The target is the large ribosomal subunit protein bL17 from the Terrabacteria group.

Target sequence: MRHRLGNRKLSKPTDQRLALLRSIVRSLFINGKVEVTLTRAKEAKKMAERLIAFTKKNDLNARRKVAKVLPDRQVITQIFKTFPERFEGRAGGFTRITKTGTRVGDAAPMALLELV

Starting minibinder sequence: MRHPWLKSLSLAQLERLQAAGLAVWDEIMFGPGTERNKRRLEAVDSLGEDLHAEMARKRREQAQ

Here is the predicted structure of the unmutated complex.
């Protein structure tokens, strides 16, 4: 429901931030790495590692939890198939961030977020 | 708990129910977005929550 006169464009910063973070994590899981700003890499890392921890349990609850964040059948199937073995023996530290410099144009500090 | 009958199941029975529930959940979650499937997903989610809690409780009992 709109609370402003005639203009529905109401995009809360939290909703936009979560959508961006989910897209970053999706790209990370598909490609194994993603280059983003350092700030976004740090935020996405937290989300990614929580989801990776769920994949190691590989039960109904884990799949439900991951699907609430990443409702993509192909991604879910792939990560529950491959991540338990890939991260066997690790309790954390499933990803790493490598600083890659600054982006030309806006000078944003950039980083490579990747699966270990 | 909305599914008190789960308490009468063994851990092995709960694990079999979880496997069956996972297959049903996958079909519904990635199937058509009908109103029926939304209600079915809510039901499976509700059962899944109770199933997770009861399996965790029984595993703790075995670890004691």
């Amino acid at each position: 429901m709109r609370h402003r006169l005639g203009n529905r464009k109401l995009s809360k910063p939290t909703d936009q931030r979560l959508a961006l973070l989910r897209s970053i994590v999706r790209s990370l899981f598909i490609n194994g790495k993603v280059e983003v700003t350092l700030t976004r890499a740090k935020e996405a890392k937290k989300m990614a590692e929580r989801l990776i921890a769920f994949t190691k349990k590989n039960d109904l609850n884990a799949r439900r939890k991951v699907a609430k964040v990443l409702p993509d059948r192909q991604v879910i199937t792939q990560i529950f198939k491959t991540f338990p073995e890939r991260f066997e023996g690790r309790a954390g530290g499933f990803t790493r961030i490598t600083k890659t410099g600054t982006r030309v144009g806006d000078a944003a500090p950039m980083a490579l977020l990747e699966l270990v | 708990m909305r599914h008190p009958w789960l308490k009468s199941l063994s851990l092995a029975q709960l694990e079999r129910l979880q496997a069956a529930g996972l297959a049903v959940w996958d079909e519904i979650m990635f199937g058509p977005g009908t109103e029926r499937n939304k209600r079915r997903l809510e039901a499976v989610d509700s059962l899944g929550e109770d199933l997770h809690a009861e399996m965790a409780r029984k595993r703790r009992e075995q670890a004691q």

Every structure and outcome here is a computed prediction, not a laboratory measurement.

What does Q18H do in the binder's second helix, where Gln18 has no reliably modelled partner? The predicted effect is negative relative to the parent sequence, meaning the best design so far. Neither version docks convincingly, so contacts cannot explain the difference.

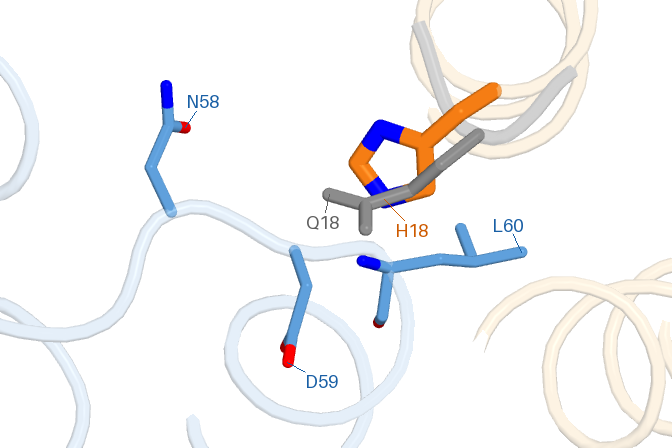
Q18H is shown with the old side chain in gray, the new one in orange, and target Asn58, Asp59 and Leu60 in blue. Throughout, dashed lines are the polar contacts of just the one model drawn; the discussion ignores those that don't recur across predictions.

How does L22Y fare on the same helix, with the contacts of Leu22 equally uncertain? This mutant has a negative predicted effect. Its placement on the target is too doubtful to suggest a cause.

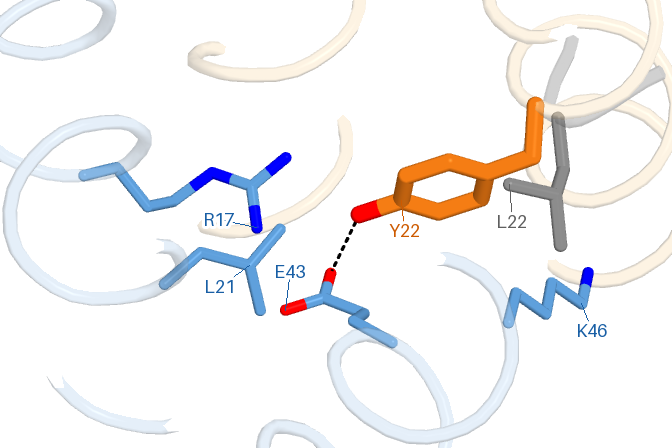
L22Y appears near target Arg17, Leu21, Glu43 and Lys46, with the old binder laid onto the new pose.

In the binder's third helix, His52 has no dependable contacts either, so what follows from H52E? The effect is predicted to be negative, and where the added charge would sit is unclear.

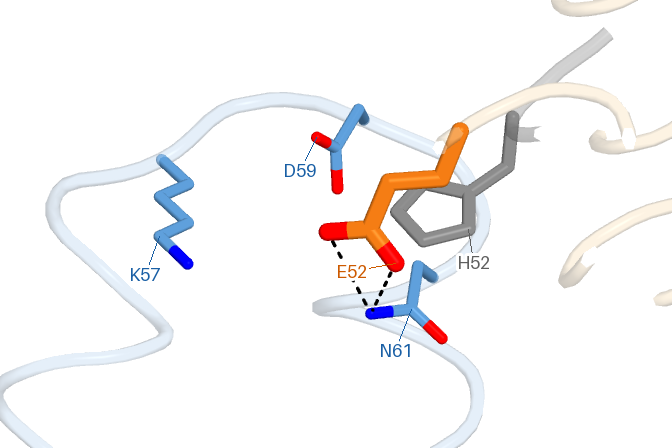
H52E is drawn with target Lys57, Asp59 and Asn61.

What happens when G31M gives a side chain to a binder loop glycine with no established partner? The prediction is negative, and the starting design remains the parent sequence. Methionine may restrict the loop, but there is no trustworthy complex to confirm this.

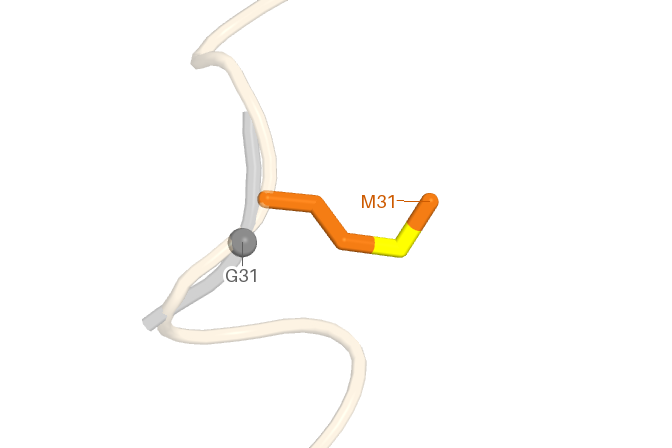
G31M is shown with the old binder laid onto the new pose and no target residue close enough to draw.

What about E49M, which replaces a third-helix glutamate, also without reliable contacts, with a flexible nonpolar residue? The predicted effect is strongly positive, and this mutant becomes the parent sequence. The binder now has a well-defined placement, with Met49 resting against target Arg64. Methionine probably suits the hydrocarbon stretch of that arginine, although charge alone would have argued for glutamate.

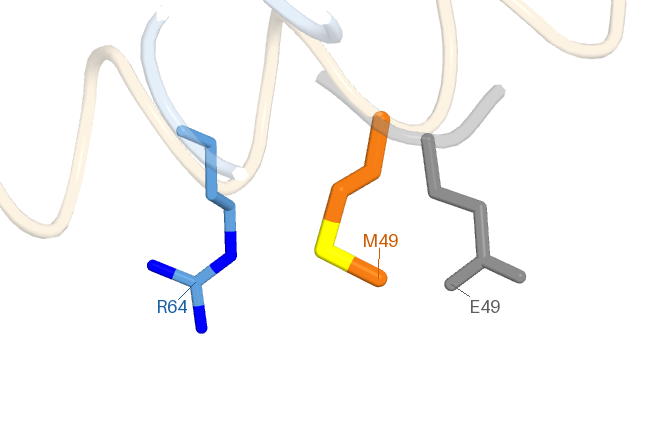
E49M is shown beside target Arg64.

In this parent sequence, binder Gln18 lies against target Asp59 and hydrogen bonds to the backbone of target Leu60. What does Q18R do? Its predicted effect is strongly negative, and the docking becomes uncertain. Arginine could in principle pair with the aspartate, but it may be too long for the space.

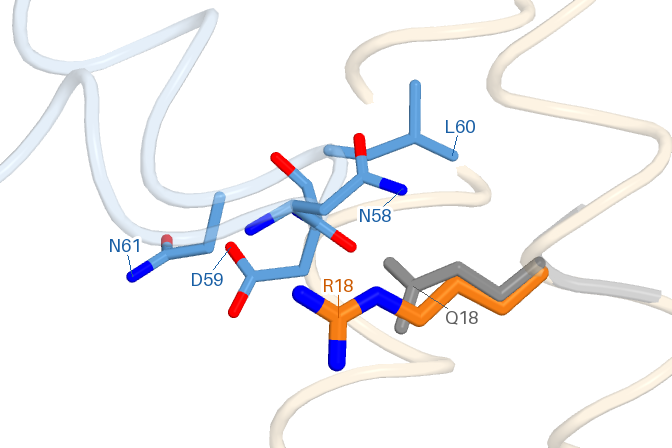
Q18R is overlaid on the parent sequence's pose, beside target Asn58, Asp59, Leu60 and Asn61.

How does Q18H fare with Met49 present and Gln18 contacting target Asp59 and Leu60? The change is strongly negative in the prediction, leaving no reliable arrangement of the two chains. A rigid ring may fit poorly this close to the target's backbone.

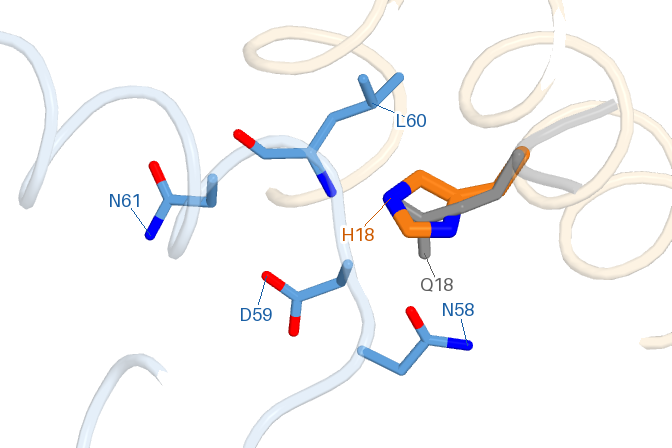
Q18H is superimposed on the earlier pose, with target Asn58, Asp59, Leu60 and Asn61.

Gly21, in the binder's second helix, only grazes target Leu60. What comes of G21F? A large negative effect is predicted, and the binder loses its defined position. The absence of a side chain may be what lets the helix approach the leucine.

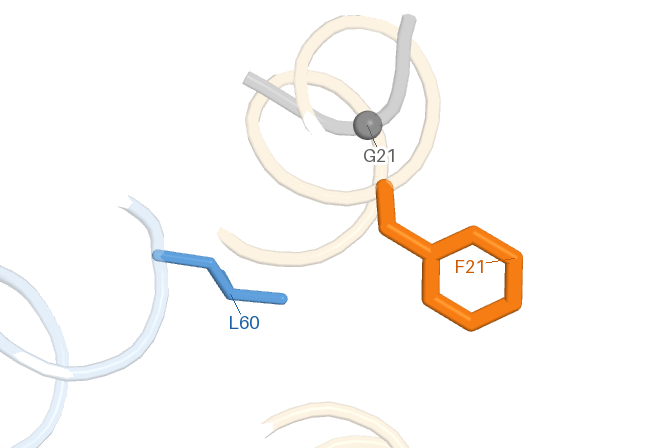
G21F is drawn next to target Leu60.

Binder Gly31 makes slight contact with target Arg73, so how does G31K turn out? The predicted effect is strongly negative, with no dependable docking. Lysine may repel the arginine, though the earlier result with methionine suggests that the loop may also need glycine's flexibility.

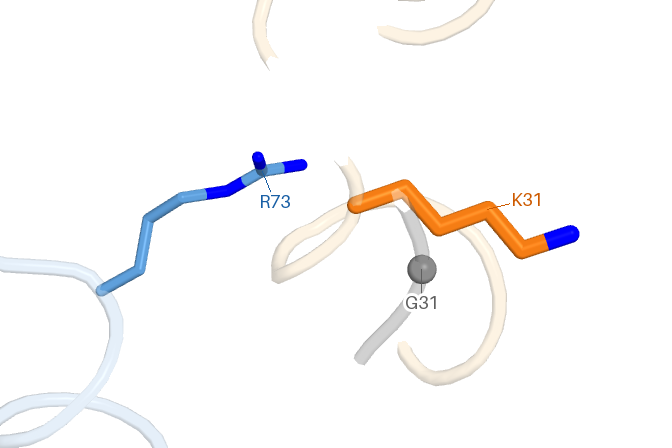
G31K is laid onto the earlier pose, near target Arg73.

Asp26, in the binder's second helix, forms a salt bridge with target Arg63. What is the result of D26Q? This mutant has a strongly negative predicted effect and cannot be placed with confidence. Glutamine can hydrogen bond but carries no charge, so loss of the ion pair is the likely cause.

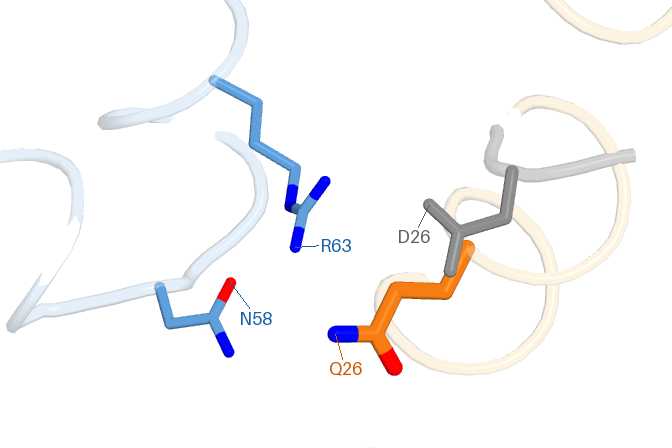
D26Q appears with target Asn58 and Arg63.

Now that binder His52 sits against target Asn61, what does H52E do? The prediction is strongly negative, and the complex is no longer well defined. Glutamate removes the ring's packing surface and may bring an unfavorable charge near target Asp59.

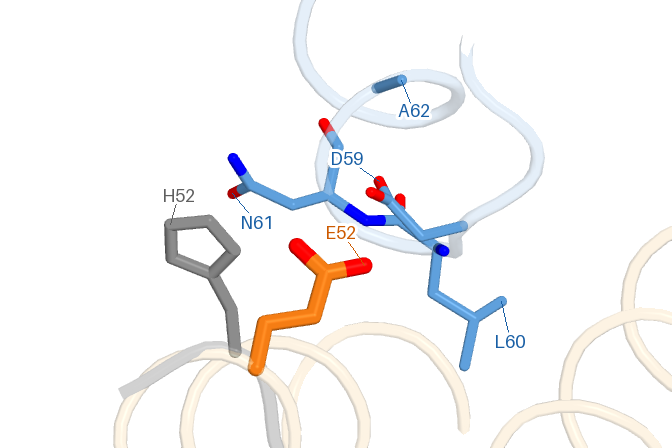
H52E is overlaid on the earlier pose, among target Asp59, Leu60, Asn61 and Ala62.

Binder Leu22 nestles among target Asn58, Asp59, Leu60 and Arg63. How does L22W compare? The predicted effect is large and negative. No credible placement remains, perhaps because tryptophan is too bulky for a site that leucine already fills.

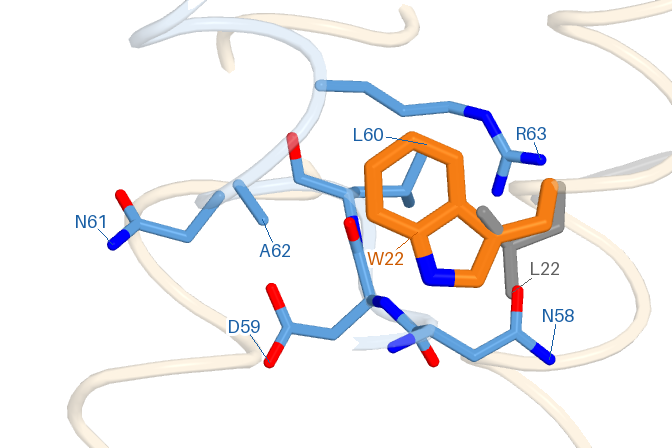
L22W is superimposed on the earlier pose, alongside target residues Asn58 through Arg63.

Phe30, at the end of the binder's second helix, leans on target Thr77 and Lys81. What follows from F30E? The predicted effect is positive, and the change joins E49M in the parent sequence. Glu30 only brushes target Lys81, while binder Leu22 loses its contact with target Asn58. An acidic group may complement the nearby lysine, but these contacts alone do not explain the gain.

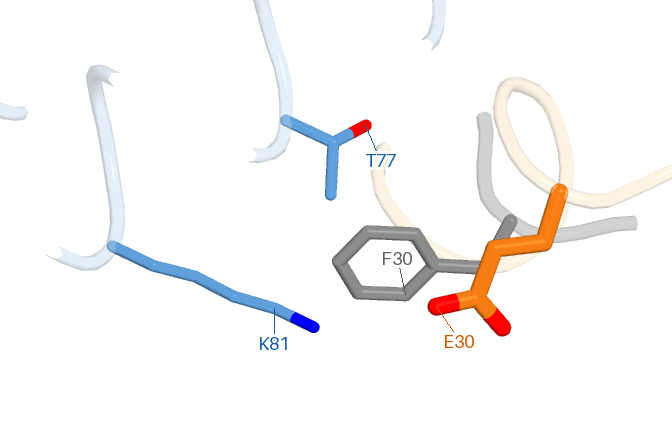
F30E is shown with target Thr77 and Lys81.

With binder Gly21 still just reaching target Leu60, what does G21Q do? A strongly negative effect is predicted. Gln21 touches the leucine just as lightly, so the contacts offer no explanation. Together with the phenylalanine mutant, this suggests little tolerance for a sizeable side chain here.

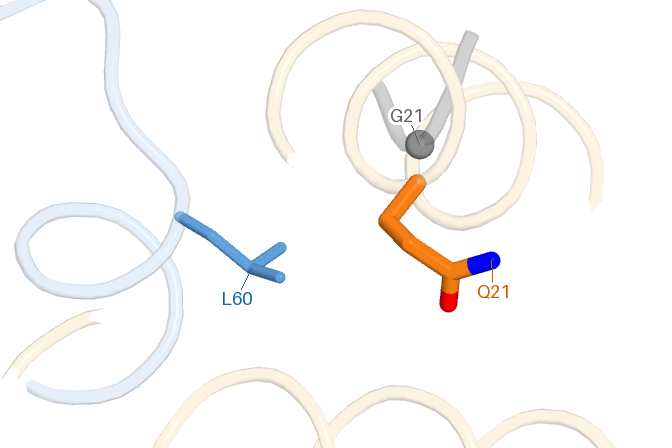
G21Q is drawn beside target Leu60.

Binder Leu22 now contacts target Asp59, Leu60 and Arg63. How does L22F fare? The change has a strongly negative predicted effect and leaves the docking unresolved. Phenylalanine is hydrophobic too, so its size and flat shape are the more likely problem.

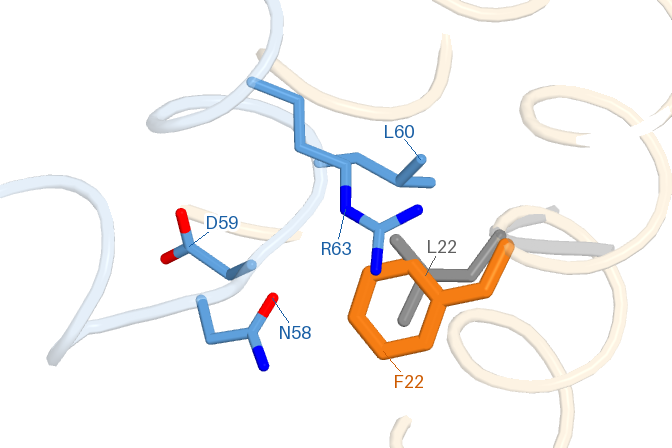
L22F appears among target Asn58, Asp59, Leu60 and Arg63.

Binder Gln18 rests against target Asp59 and Leu60, still hydrogen bonding to the latter's backbone. What happens with Q18V? The predicted effect is positive, making this mutant the parent sequence. Val18 only skims target Asn58 and Leu60, the hydrogen bond is gone, and binder Val44 loses contact with target Leu60. However, binder Leu22, Trp25 and Met29 gain contacts with target Asn58, Ala67 and Ile76, respectively. Compact valine may let the helix settle in a way that glutamine, histidine and arginine do not.

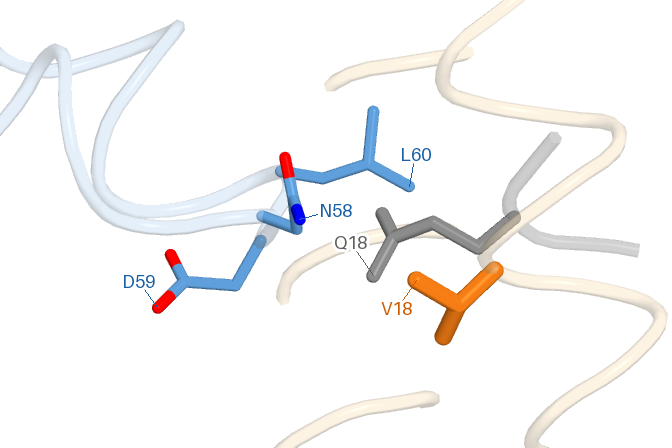
Q18V is shown with target Asn58, Asp59 and Leu60.

With binder Leu22 once more touching target Asn58, Asp59, Leu60 and Arg63, what does L22Y do? The effect is predicted to be strongly negative, and the binder has no reliable placement. As with tryptophan and phenylalanine, the aromatic ring probably does not fit the space that leucine occupies.

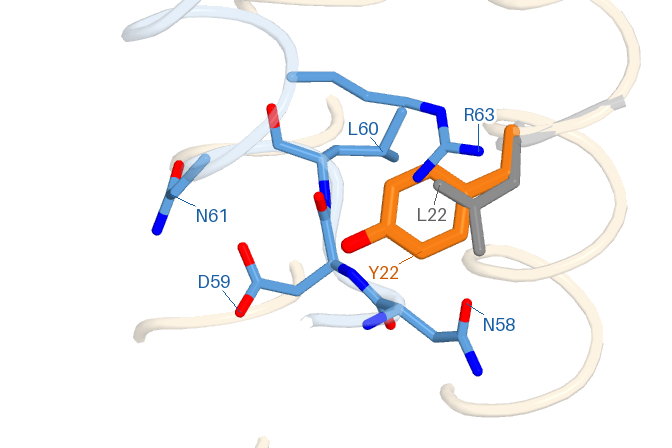
L22Y is laid onto the earlier pose, with target Asn58, Asp59, Leu60, Asn61 and Arg63.

The best design overall is Q18V+F30E+E49M. Its predicted effect relative to the start is strongly positive, and its interface is modelled with confidence.

Final sequence: MRHPWLKSLSLAQLERLVAAGLAVWDEIMEGPGTERNKRRLEAVDSLGMDLHAEMARKRREQAQ

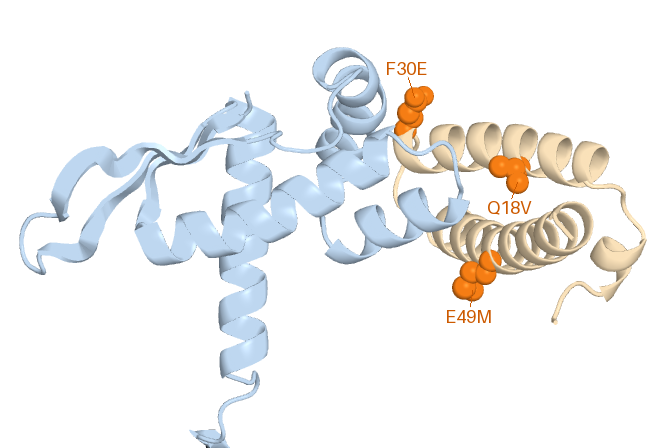
The final complex shows the target in pale blue and the binder in pale orange, with the side chains of Q18V+F30E+E49M as orange spheres.

Against this target, the predictions favor a nonpolar center bordered by acidic side chains. On the binder's second helix, Leu22 fits among target Asn58, Asp59, Leu60 and Arg63, Trp25 covers target Leu60, Arg63, Ala67 and Ile76, and Met29 meets target Arg73 and Ile76. Binder Asp26 forms a salt bridge with target Arg63, and in the final model binder Glu30 forms one with target Lys81 while touching target Thr77. The backbones of binder Ile28 and Gly31 hydrogen bond to target Arg73.

On the binder's third helix, Asp45 and Met49 lie against target Arg64, with methionine much preferred to glutamate at position 49. Binder His52 contacts target Asp59, Leu60 and Asn61 and hydrogen bonds to that leucine's backbone. The predictions also favor compact valine at binder position 18 and glycine at 21 and 31. They disfavor arginine or histidine at 18, aromatic rings at 22, removing the charge at 26, and glutamate at 52.